# Side-chain requirements for an antibody Fv against a BrnT family toxin

A protein surface that mixes aromatic and aliphatic side chains with glutamates and exposed backbone poses two problems at once. A binder must cover the nonpolar parts, yet each polar group it shields from water needs a new partner. The site considered here, on a bacterial BrnT family toxin, is such a surface.

The target sequence is: MQFEWDEAKNLENVRKHEIDFADVPEIFEGPMLIELDERFNYGEDRWFGIGLLGNGVAVVVWIERQNDVIRIISARRANRHERQRLKQYLSY

The starting antibody Fv is: VH: EVQLVQSGAEVKKPGESLKISCKGSGYSFTYYPIAWVRQMPGKGLEWMGMIFPLSGFTRYSPSFQGQVTISADKSITTAYLQWSSLKASDTAMYYCARVHQPHLTAMGYWGQGTLVTVSS VL: DIVMTQTPLSSPVTLGQPASISCRSSQSVLSRDGIIYLSWLQQRPGQPPRLLIYKVSNRFSGVPDRFSGSGAGTDFTLKISRVEAEDVGVYYCMQVFQEPFTFGGGTKVEIK

Predicted complex (target, then binder):
């Protein structure tokens, strides 16, 4: 699994959400609650995931490219509802 | 060349402990869970549980909860399946398999199997 | 637990003829993410299992195109368009939608 992103979007994400995309790959090393976020032409679906980042819970949005490449679009800390959703998912 | 290479066959007596291994190579080990699957002689496949190697987060089938321990050492890209006290009914072939991520859609890569024979 | 029921238990097939294997889940294996978590495995005599099909109909890398999967709801089918001698073995359906992950009981394909 490999990761890529637009560096300008990363800088914006750091300013807005205090999360550097360089740290986001950790979320993919644990369990996630995943949903389809939206669809684009040519099969570039956006995926929404709630997972673990450091000592907390984060939300990541990504696109899946060929050859196991994940393009990171955005990342932020989860709100209370999203944390509860992940907790319930992991209890199964 | 994703590969899962398991430790060799074991012949044990009831009450003995055992730890068998599954070494992954050719991929980023911590990005994919490792599952353990039992196949009793002449029988089908049973999922025992899985581990996320980075955190050690482990899930067990209810049938195996408390019966085995699944662990991993990410520094040597190895997952383990462990019994504290073997029973004759633990005689089986044990496979490790890599679970696909991010969607957990399949077990795409399998180890060669470890035969465990437990007899008095 | 999701029970996976395969039919037939044994499928003797004339070389070069088609084979069809059915798998039924006791409940839906369609996730909110839009993915159906149904796979097919092949286990040749004396070998580990091998992934053939995932997400109902996607062939895994290196799997010949004579293998195809289909299905919807709770009913799924693996087809072999022309059985070859190397296709002898046991075939399992598997769900990875809900823990515990479960397999069908297996279908033995053999040449008659």
């Amino acid at each position: 699994m490999q990761f890529e992103w637009d560096e300008a979007k990363n800088l914006e994400n750091v300013r807005k959400h205090e999360i550097d995309f360089a740290d986001v790959p950790e979320i993919f090393e644990g369990p996630m609650l995943i949903e389809l976020d939206e669809r684009f032409n040519y099969g570039e679906d956006r995926w929404f995931g709630i997972g673990l980042l450091g000592n907390g819970v984060a939300v990541v949005v990504w696109i899946e490219r060929q050859n196991d490449v994940i393009r990171i679009i955005s990342a932020r800390r989860a709100n209370r509802h999203e944390r509860q959703r992940l907790k319930q998912y992991l209890s199964y | 060349e994703v590969q899962l290479v398991q430790s060799g066959a074991e012949v044990k007596k009831p009450g003995e402990s055992l730890k068998i291994s599954c070494k992954g190579s050719g991929y980023s080990f911590t990005y994919y869970p490792i599952a353990w699957v039992r196949q009793m002689p002449g029988k089908g496949l049973e999922w025992m549980g899985m581990i996320f190697p980075l955190s050690g987060f482990t899930r067990y089938s209810p049938s195996f909860q408390g019966q085995v321990t699944i662990s991993a050492d990410k520094s040597i890209t190895t997952a383990y399946l462990q019994w504290s006290s073997l029973k004759a009914s633990d005689t089986a072939m044990y496979y490790c398999a890599r679970v696909h991520q991010p969607h957990l859609t399949a077990m795409g890569y399998w180890g060669q199997g470890t035969l465990v024979t437990v007899s008095s | 637990d999701i029970v996976m029921t395969q039919t037939p238990l044994s499928s003797p097939v004339t070389l070069g003829q088609p084979a069809s294997i059915s798998c039924r889940s006791s409940q839906s294996v369609l996730s909110r993410d839009g993915i159906i978590y149904l796979s097919w495995l092949q286990q040749r005599p004396g070998q580990p299992p091998r992934l053939l099909i995932y997400k109902v109909s996607n062939r895994f890398s290196g799997v010949p195109d004579r293998f195809s999967g289909s299905g919807a709801g709770t009913d799924f089918t693996l087809k072999i368009s022309r059985v070859e001698a190397e296709d002898v073995g046991v075939y399992y359906c598997m769900q990875v939608f809900q823990e515990p992950f479960t397999f069908g009981g297996g279908t033995k394909v053999e040449i008659k």

Nothing here is measured in a laboratory: structures and effects alike are computed predictions. Binder residues are marked VH or VL, and unmarked residues belong to the target. Numbering runs sequentially along each chain and follows no antibody scheme. Each mutant is made from, and compared with, the best design so far.

## 1. VH p.Ser28Glu/p.Phe57Trp

The mutant VH p.Ser28Glu/p.Phe57Trp is expected to be a weaker binder than the starting design. VH Ser28 in CDR-H1 has no stable contact, whereas glutamate there brings a negative charge near the target's Glu29. In CDR-H2, VH Trp57 rests against Pro31 and Leu90, as phenylalanine does. Elsewhere, VH Tyr31 loses Phe28, and VH Arg59 loses its hydrogen bond to the Leu90 backbone. Repulsion or added bulk could be responsible, and neither change is kept.

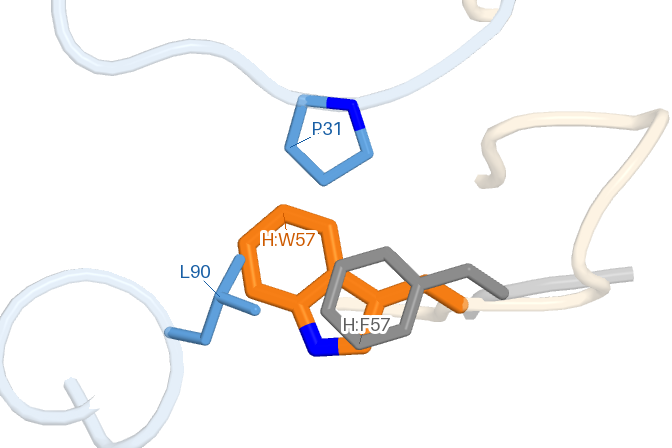
VH p.Phe57Trp is shown with the old side chain in gray, the new one in orange, and target Pro31 and Leu90 in blue. Throughout, dashed lines are the polar contacts of just the one model drawn; the text goes by what most predictions agree on, which may be fewer bonds.

## 2. VH p.Phe52Ser

VH p.Phe52Ser is predicted to be strongly deleterious and is discarded. The CDR-H2 phenylalanine lies over Gly30 and Pro31, whereas the serine mutant cannot be placed reliably on the target. Glycine and proline offer a ring a good surface to lie on, which serine is probably too small and polar to cover.

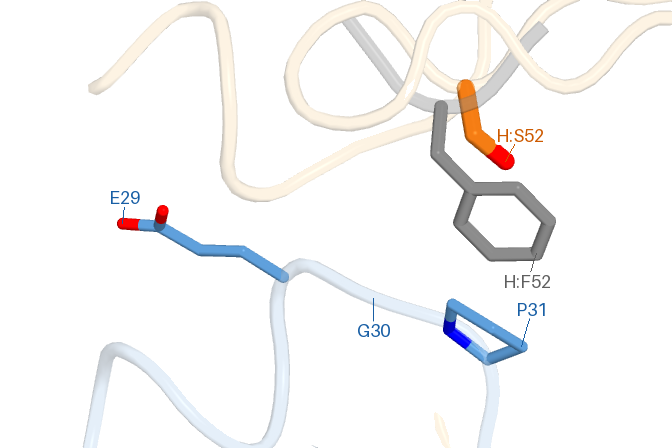
VH p.Phe52Ser is shown beside target Glu29, Gly30 and Pro31.

## 3. VH p.Leu54Asp

With VH p.Leu54Asp, the Fv is expected to be a weaker binder, so leucine stays. Both side chains contact Glu29 from CDR-H2, but aspartate sets one carboxylate beside another. Charge repulsion is the likely cost.

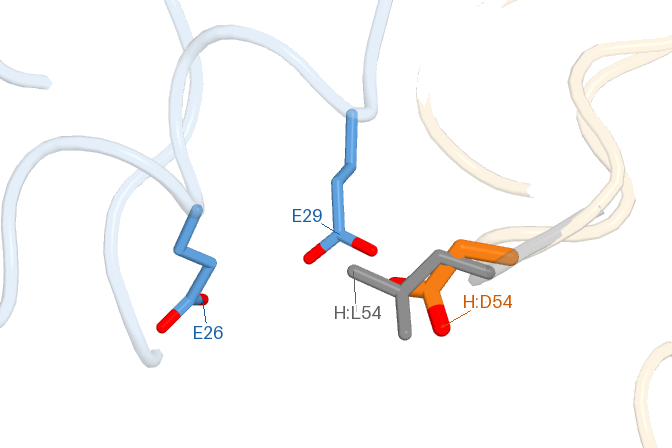
VH p.Leu54Asp is shown with target Glu26 and Glu29.

## 4. VH p.Arg59Gln

The change VH p.Arg59Gln is predicted to be neutral and is not adopted. This CDR-H2 arginine hydrogen-bonds to the backbone of Leu90 and Tyr92 and leans on Tyr92, while glutamine only grazes Leu90. The bonds may bring little net gain, perhaps because water serves the target's chain end equally well.

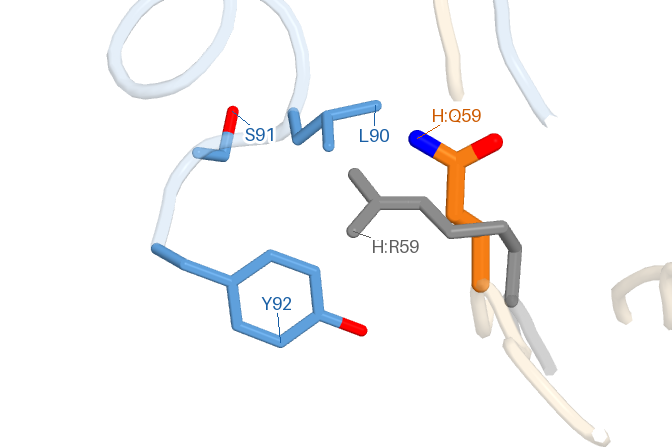
VH p.Arg59Gln appears with target Leu90, Ser91 and Tyr92.

## 5. VL p.Asp33Ser

VL p.Asp33Ser, in CDR-L1, is predicted to be deleterious. Aspartate sits against Glu35 and Trp47. Serine keeps Glu35, meets Leu36 and hydrogen-bonds to its backbone, but gives up Trp47, while VH Tyr32 loses its bond to the Met1 backbone. These losses may outweigh the new bond, and the starting design stands.

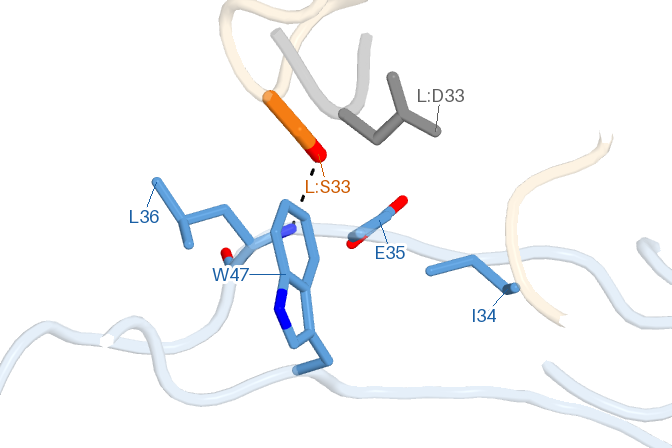
VL p.Asp33Ser is drawn among target Ile34, Glu35, Leu36 and Trp47.

## 6. VH p.Tyr31Asp/VL p.Asp33Tyr

The pair VH p.Tyr31Asp/VL p.Asp33Tyr is expected to give a much weaker binder and is dropped. VH Tyr31 in CDR-H1 ordinarily spans Met1, Phe3, Pro25, Phe28 and Glu29, and VL Asp33 meets Glu35 and Trp47. The mutant has no dependable modelled arrangement. Aspartate seems ill suited to a largely hydrophobic patch edged by glutamate, although the bulky VL tyrosine may also contribute.

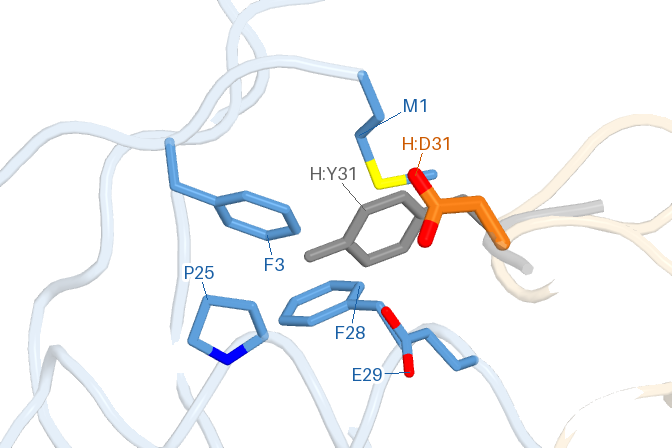
VH p.Tyr31Asp is shown with target Met1, Phe3, Pro25, Phe28 and Glu29.

## 7. VH p.Phe52Tyr

VH p.Phe52Tyr is predicted to be beneficial, and this mutant becomes the best design so far. Tyrosine covers Gly30 and Pro31 just as phenylalanine does. Together with the serine result, this suggests that the position favors an aromatic ring. The contacts do not explain the advantage of the hydroxyl.

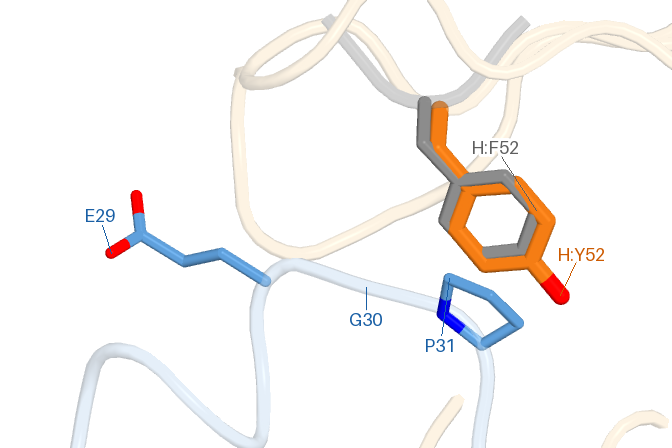
VH p.Phe52Tyr appears beside target Glu29, Gly30 and Pro31.

## 8. VH p.Phe57Met/p.Gln101Trp

For VH p.Phe57Met/p.Gln101Trp, the predicted effect is strongly deleterious, and both changes are rejected. Beforehand, VH Phe57 contacts Pro31 and Leu90, and VH Gln101 in CDR-H3 hydrogen-bonds to the Phe28 backbone. Afterwards, the complex is too uncertain to assign contacts. Tryptophan may not fit where a slender amide reaches the backbone, or methionine may replace the ring poorly.

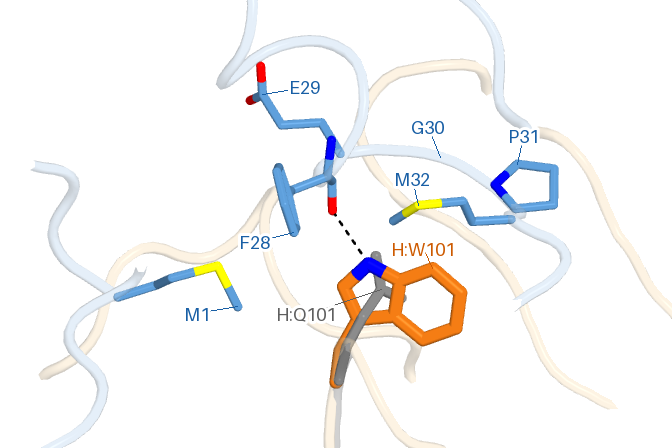
VH p.Gln101Trp is drawn with target Met1 and Phe28 through Met32.

## 9. VH p.Thr30Met/p.Arg59Lys

The VH p.Thr30Met/p.Arg59Lys mutant is expected to be a far weaker binder and is set aside. VH Thr30 in CDR-H1 nestles against Glu29 and hydrogen-bonds to it, while methionine, lacking a hydroxyl, only brushes it. At VH position 59, lysine bonds to the backbone of Tyr89 instead of Leu90. Since glutamine is tolerated there, suspicion falls on the loss of threonine, though neither change is tested alone.

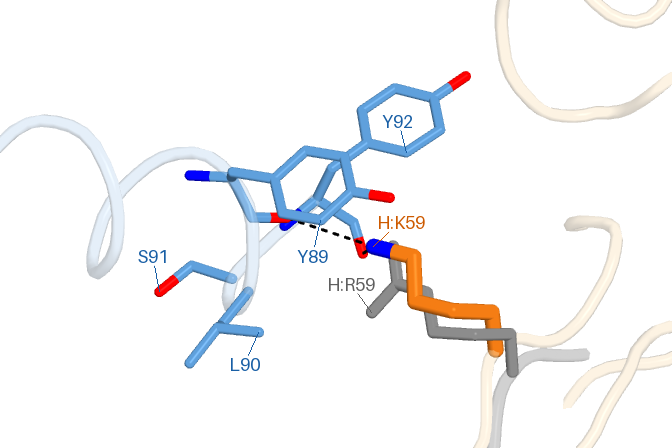
VH p.Arg59Lys is shown alongside target Tyr89 through Tyr92.

## 10. VH p.Tyr31Leu

VH p.Tyr31Leu is predicted to be neutral, and tyrosine is retained. Leucine still reaches Met1, Phe3 and Glu29 but not Pro25 or Phe28, and VH Thr30 no longer fits closely against Glu29. Partial hydrophobic coverage of this patch appears sufficient.

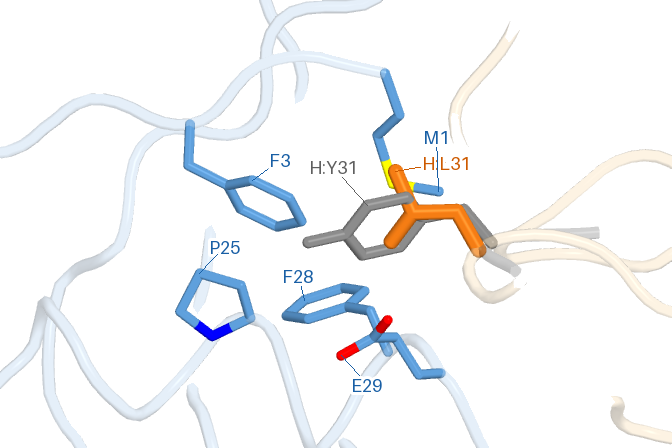
VH p.Tyr31Leu appears with target Met1, Phe3, Pro25, Phe28 and Glu29.

## 11. VL p.Asp33Ser/p.Val96Leu

With VL p.Asp33Ser/p.Val96Leu, the Fv is expected to be a stronger binder, and both changes are carried forward. VL Ser33 keeps the aspartate's contact with Trp47 and adds a hydrogen bond to the Leu36 backbone. Neither valine nor leucine at VL position 96, in CDR-L3, engages the target consistently, and VH Pro102 loses a contact with Ile70.

The same serine is predicted to be deleterious in mutant 5, where it loses Trp47. VL Leu96 might adjust the loops indirectly, but VH Tyr52 is also present now, so the gain cannot be assigned to one change.

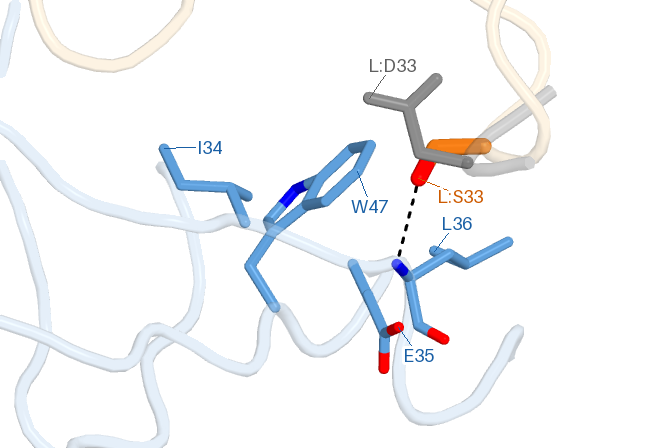
VL p.Asp33Ser is shown with target Ile34, Glu35, Leu36 and Trp47.

## 12. VH p.His103Ser

The CDR-H3 change VH p.His103Ser is predicted to be strongly deleterious and is not kept. Histidine lies against Trp47 and Glu64 and hydrogen-bonds to the latter. Serine preserves that bond and the Trp47 contact but loses the close fit against Glu64.

Other contacts shift too. VH Thr30 loses its packing with Glu29, VH Tyr31 loses Pro25, and VH Arg59 trades its Leu90 bond for contact with Tyr92. VH Tyr32 gains Met1, and VH His100 bonds to Glu64. The imidazole's shape seems to supply something that hydrogen bonds alone do not.

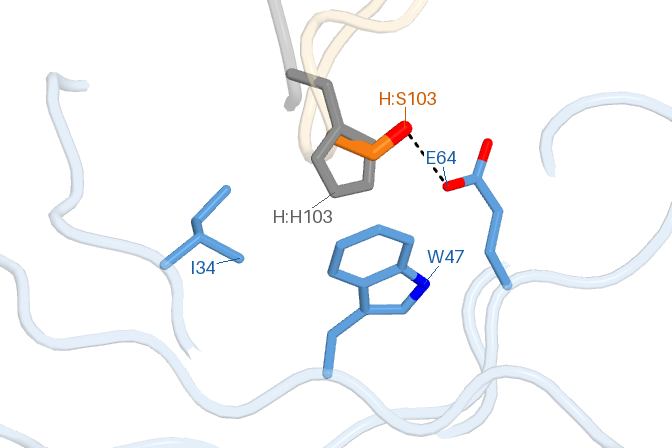
VH p.His103Ser is drawn with target Ile34, Trp47 and Glu64.

## 13. VH p.Leu54Gly

VH p.Leu54Gly is predicted to be beneficial and joins the best design so far. Glycine keeps little of leucine's contact with Glu29. However, VH Tyr52 now reaches that glutamate, VH Ser55 forms a backbone-to-backbone hydrogen bond with it, and VH Tyr32 gains Met1. Removing the side chain probably lets CDR-H2 settle closer, without the charge that aspartate introduces.

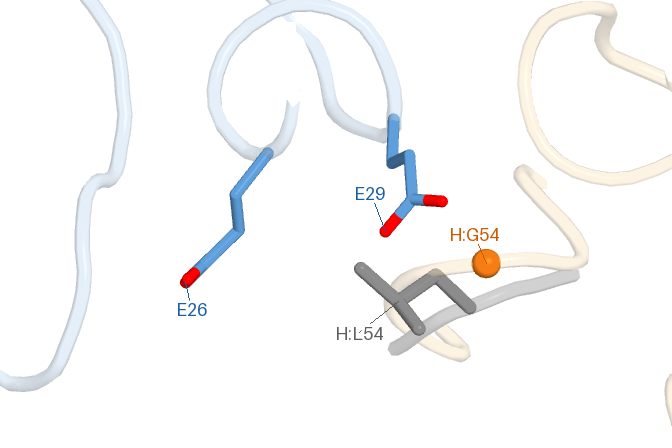
VH p.Leu54Gly appears beside target Glu26 and Glu29.

## 14. VH p.Tyr31Phe/p.Phe57Tyr

Together, the changes VH p.Tyr31Phe/p.Phe57Tyr are predicted to be neutral, and they are not adopted. VH Phe31 covers the same patch as tyrosine. VH Tyr57 keeps Pro31 and Leu90 and adds a hydrogen bond to the Leu90 backbone, while VL Gln98 now meets and bonds to Tyr92. The new bonds may merely repay the cost of displacing water, or the changes may offset each other.

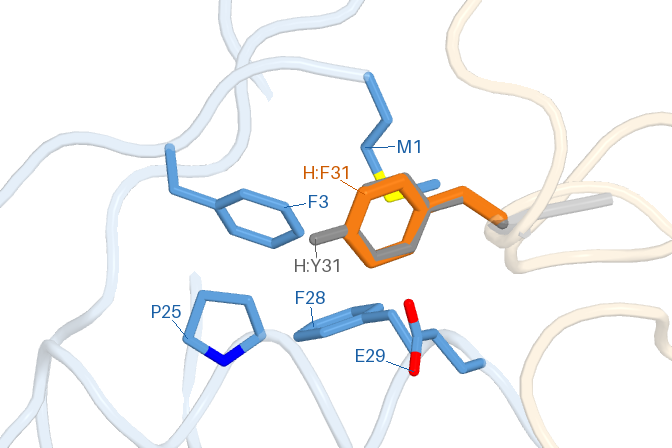
VH p.Tyr31Phe is drawn with target Met1, Phe3, Pro25, Phe28 and Glu29.

## 15. VL p.Arg32Ser

For VL p.Arg32Ser, the predicted effect is neutral, so arginine remains. In the starting design this CDR-L1 residue forms a salt bridge with Glu35 but also lies near the like-charged Arg85. In the best design so far it only skims Glu35, so serine, which makes no lasting contact, apparently sacrifices little.

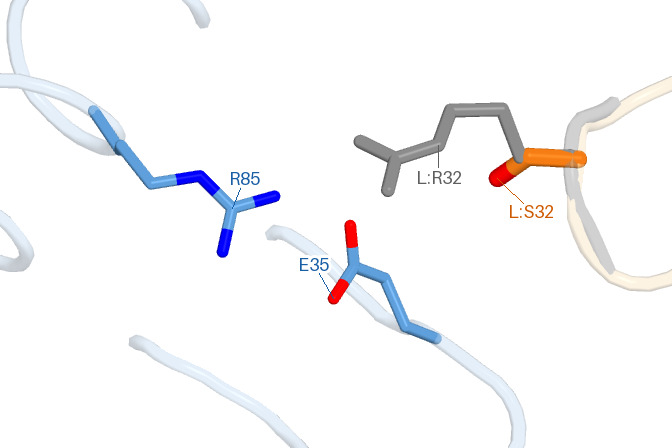
VL p.Arg32Ser is shown with target Glu35 and Arg85.

## 16. VH p.His103Ser/VL p.Leu30Ser

The mutant VH p.His103Ser/VL p.Leu30Ser is expected to be a weaker binder and is discarded. VH Ser103 keeps Trp47 but neither touches nor bonds to Glu64. VL position 30, in CDR-L1, has no stable target contact with either side chain. VH His100 gains a bond to Glu64, and VH Gln101 gains Met1 and a bond to the Gly30 backbone. Meanwhile, VH Tyr32 loses its bond to Asp68, and VL Ser33 loses Trp47. Mutant 12 points to the missing histidine as the likely cause.

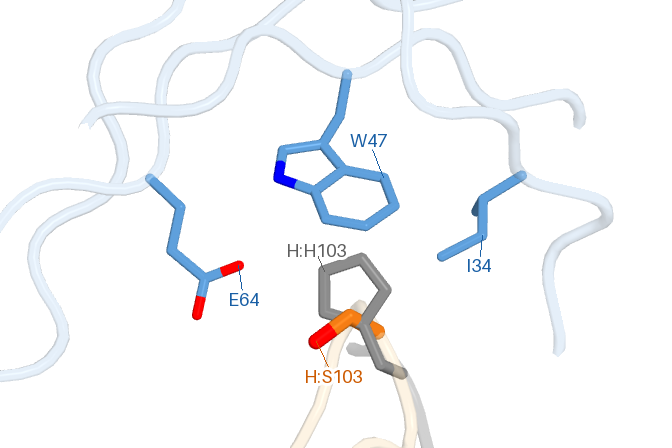
VH p.His103Ser appears among target Ile34, Trp47 and Glu64.

## The resulting design and what the site favors

The best design overall is mutant 13, which carries VH p.Phe52Tyr/p.Leu54Gly and VL p.Asp33Ser/p.Val96Leu. Its interface is modelled with confidence, and it is expected to be a much stronger binder than the starting design.

Its sequence is: VH: EVQLVQSGAEVKKPGESLKISCKGSGYSFTYYPIAWVRQMPGKGLEWMGMIYPGSGFTRYSPSFQGQVTISADKSITTAYLQWSSLKASDTAMYYCARVHQPHLTAMGYWGQGTLVTVSS VL: DIVMTQTPLSSPVTLGQPASISCRSSQSVLSRSGIIYLSWLQQRPGQPPRLLIYKVSNRFSGVPDRFSGSGAGTDFTLKISRVEAEDVGVYYCMQLFQEPFTFGGGTKVEIK

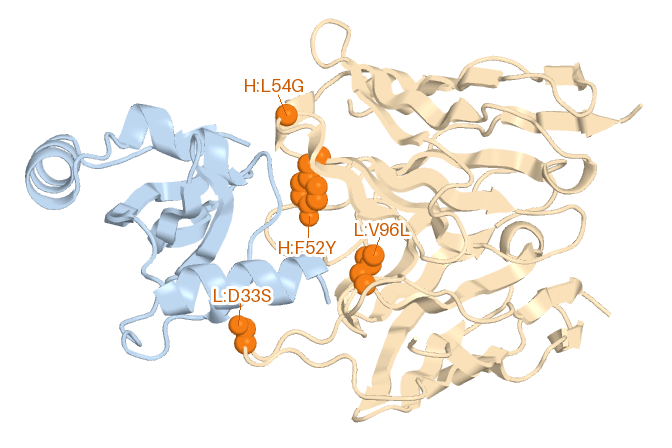
The whole complex is shown with the target in pale blue, the binder in pale orange, and side chains that differ from the start as orange spheres.

The predictions favor a binder that covers two regions. Around the target's Phe28 to Pro31 segment, they favor tyrosine at VH 52, glycine at VH 54 and a sizeable hydrophobic side chain at VH 31. The hydrogen bonds of VH Thr30 and VH Gln101 and a ring at VH 57 also seem worth preserving, although that evidence comes from paired changes. Around Trp47 and Glu64, they favor histidine at VH 103, with VL Ser33 preferred only in the company of VL Leu96 and VH Tyr52. The arginines at VH 59 and VL 32 appear replaceable.

The predictions disfavor acidic side chains near Glu29, shrinking the rings at VH 52 or VH 103 to serine, and possibly added bulk at VH 101. An extra hydrogen bond does not reliably improve a design, so it should be weighed against any packing lost in making it.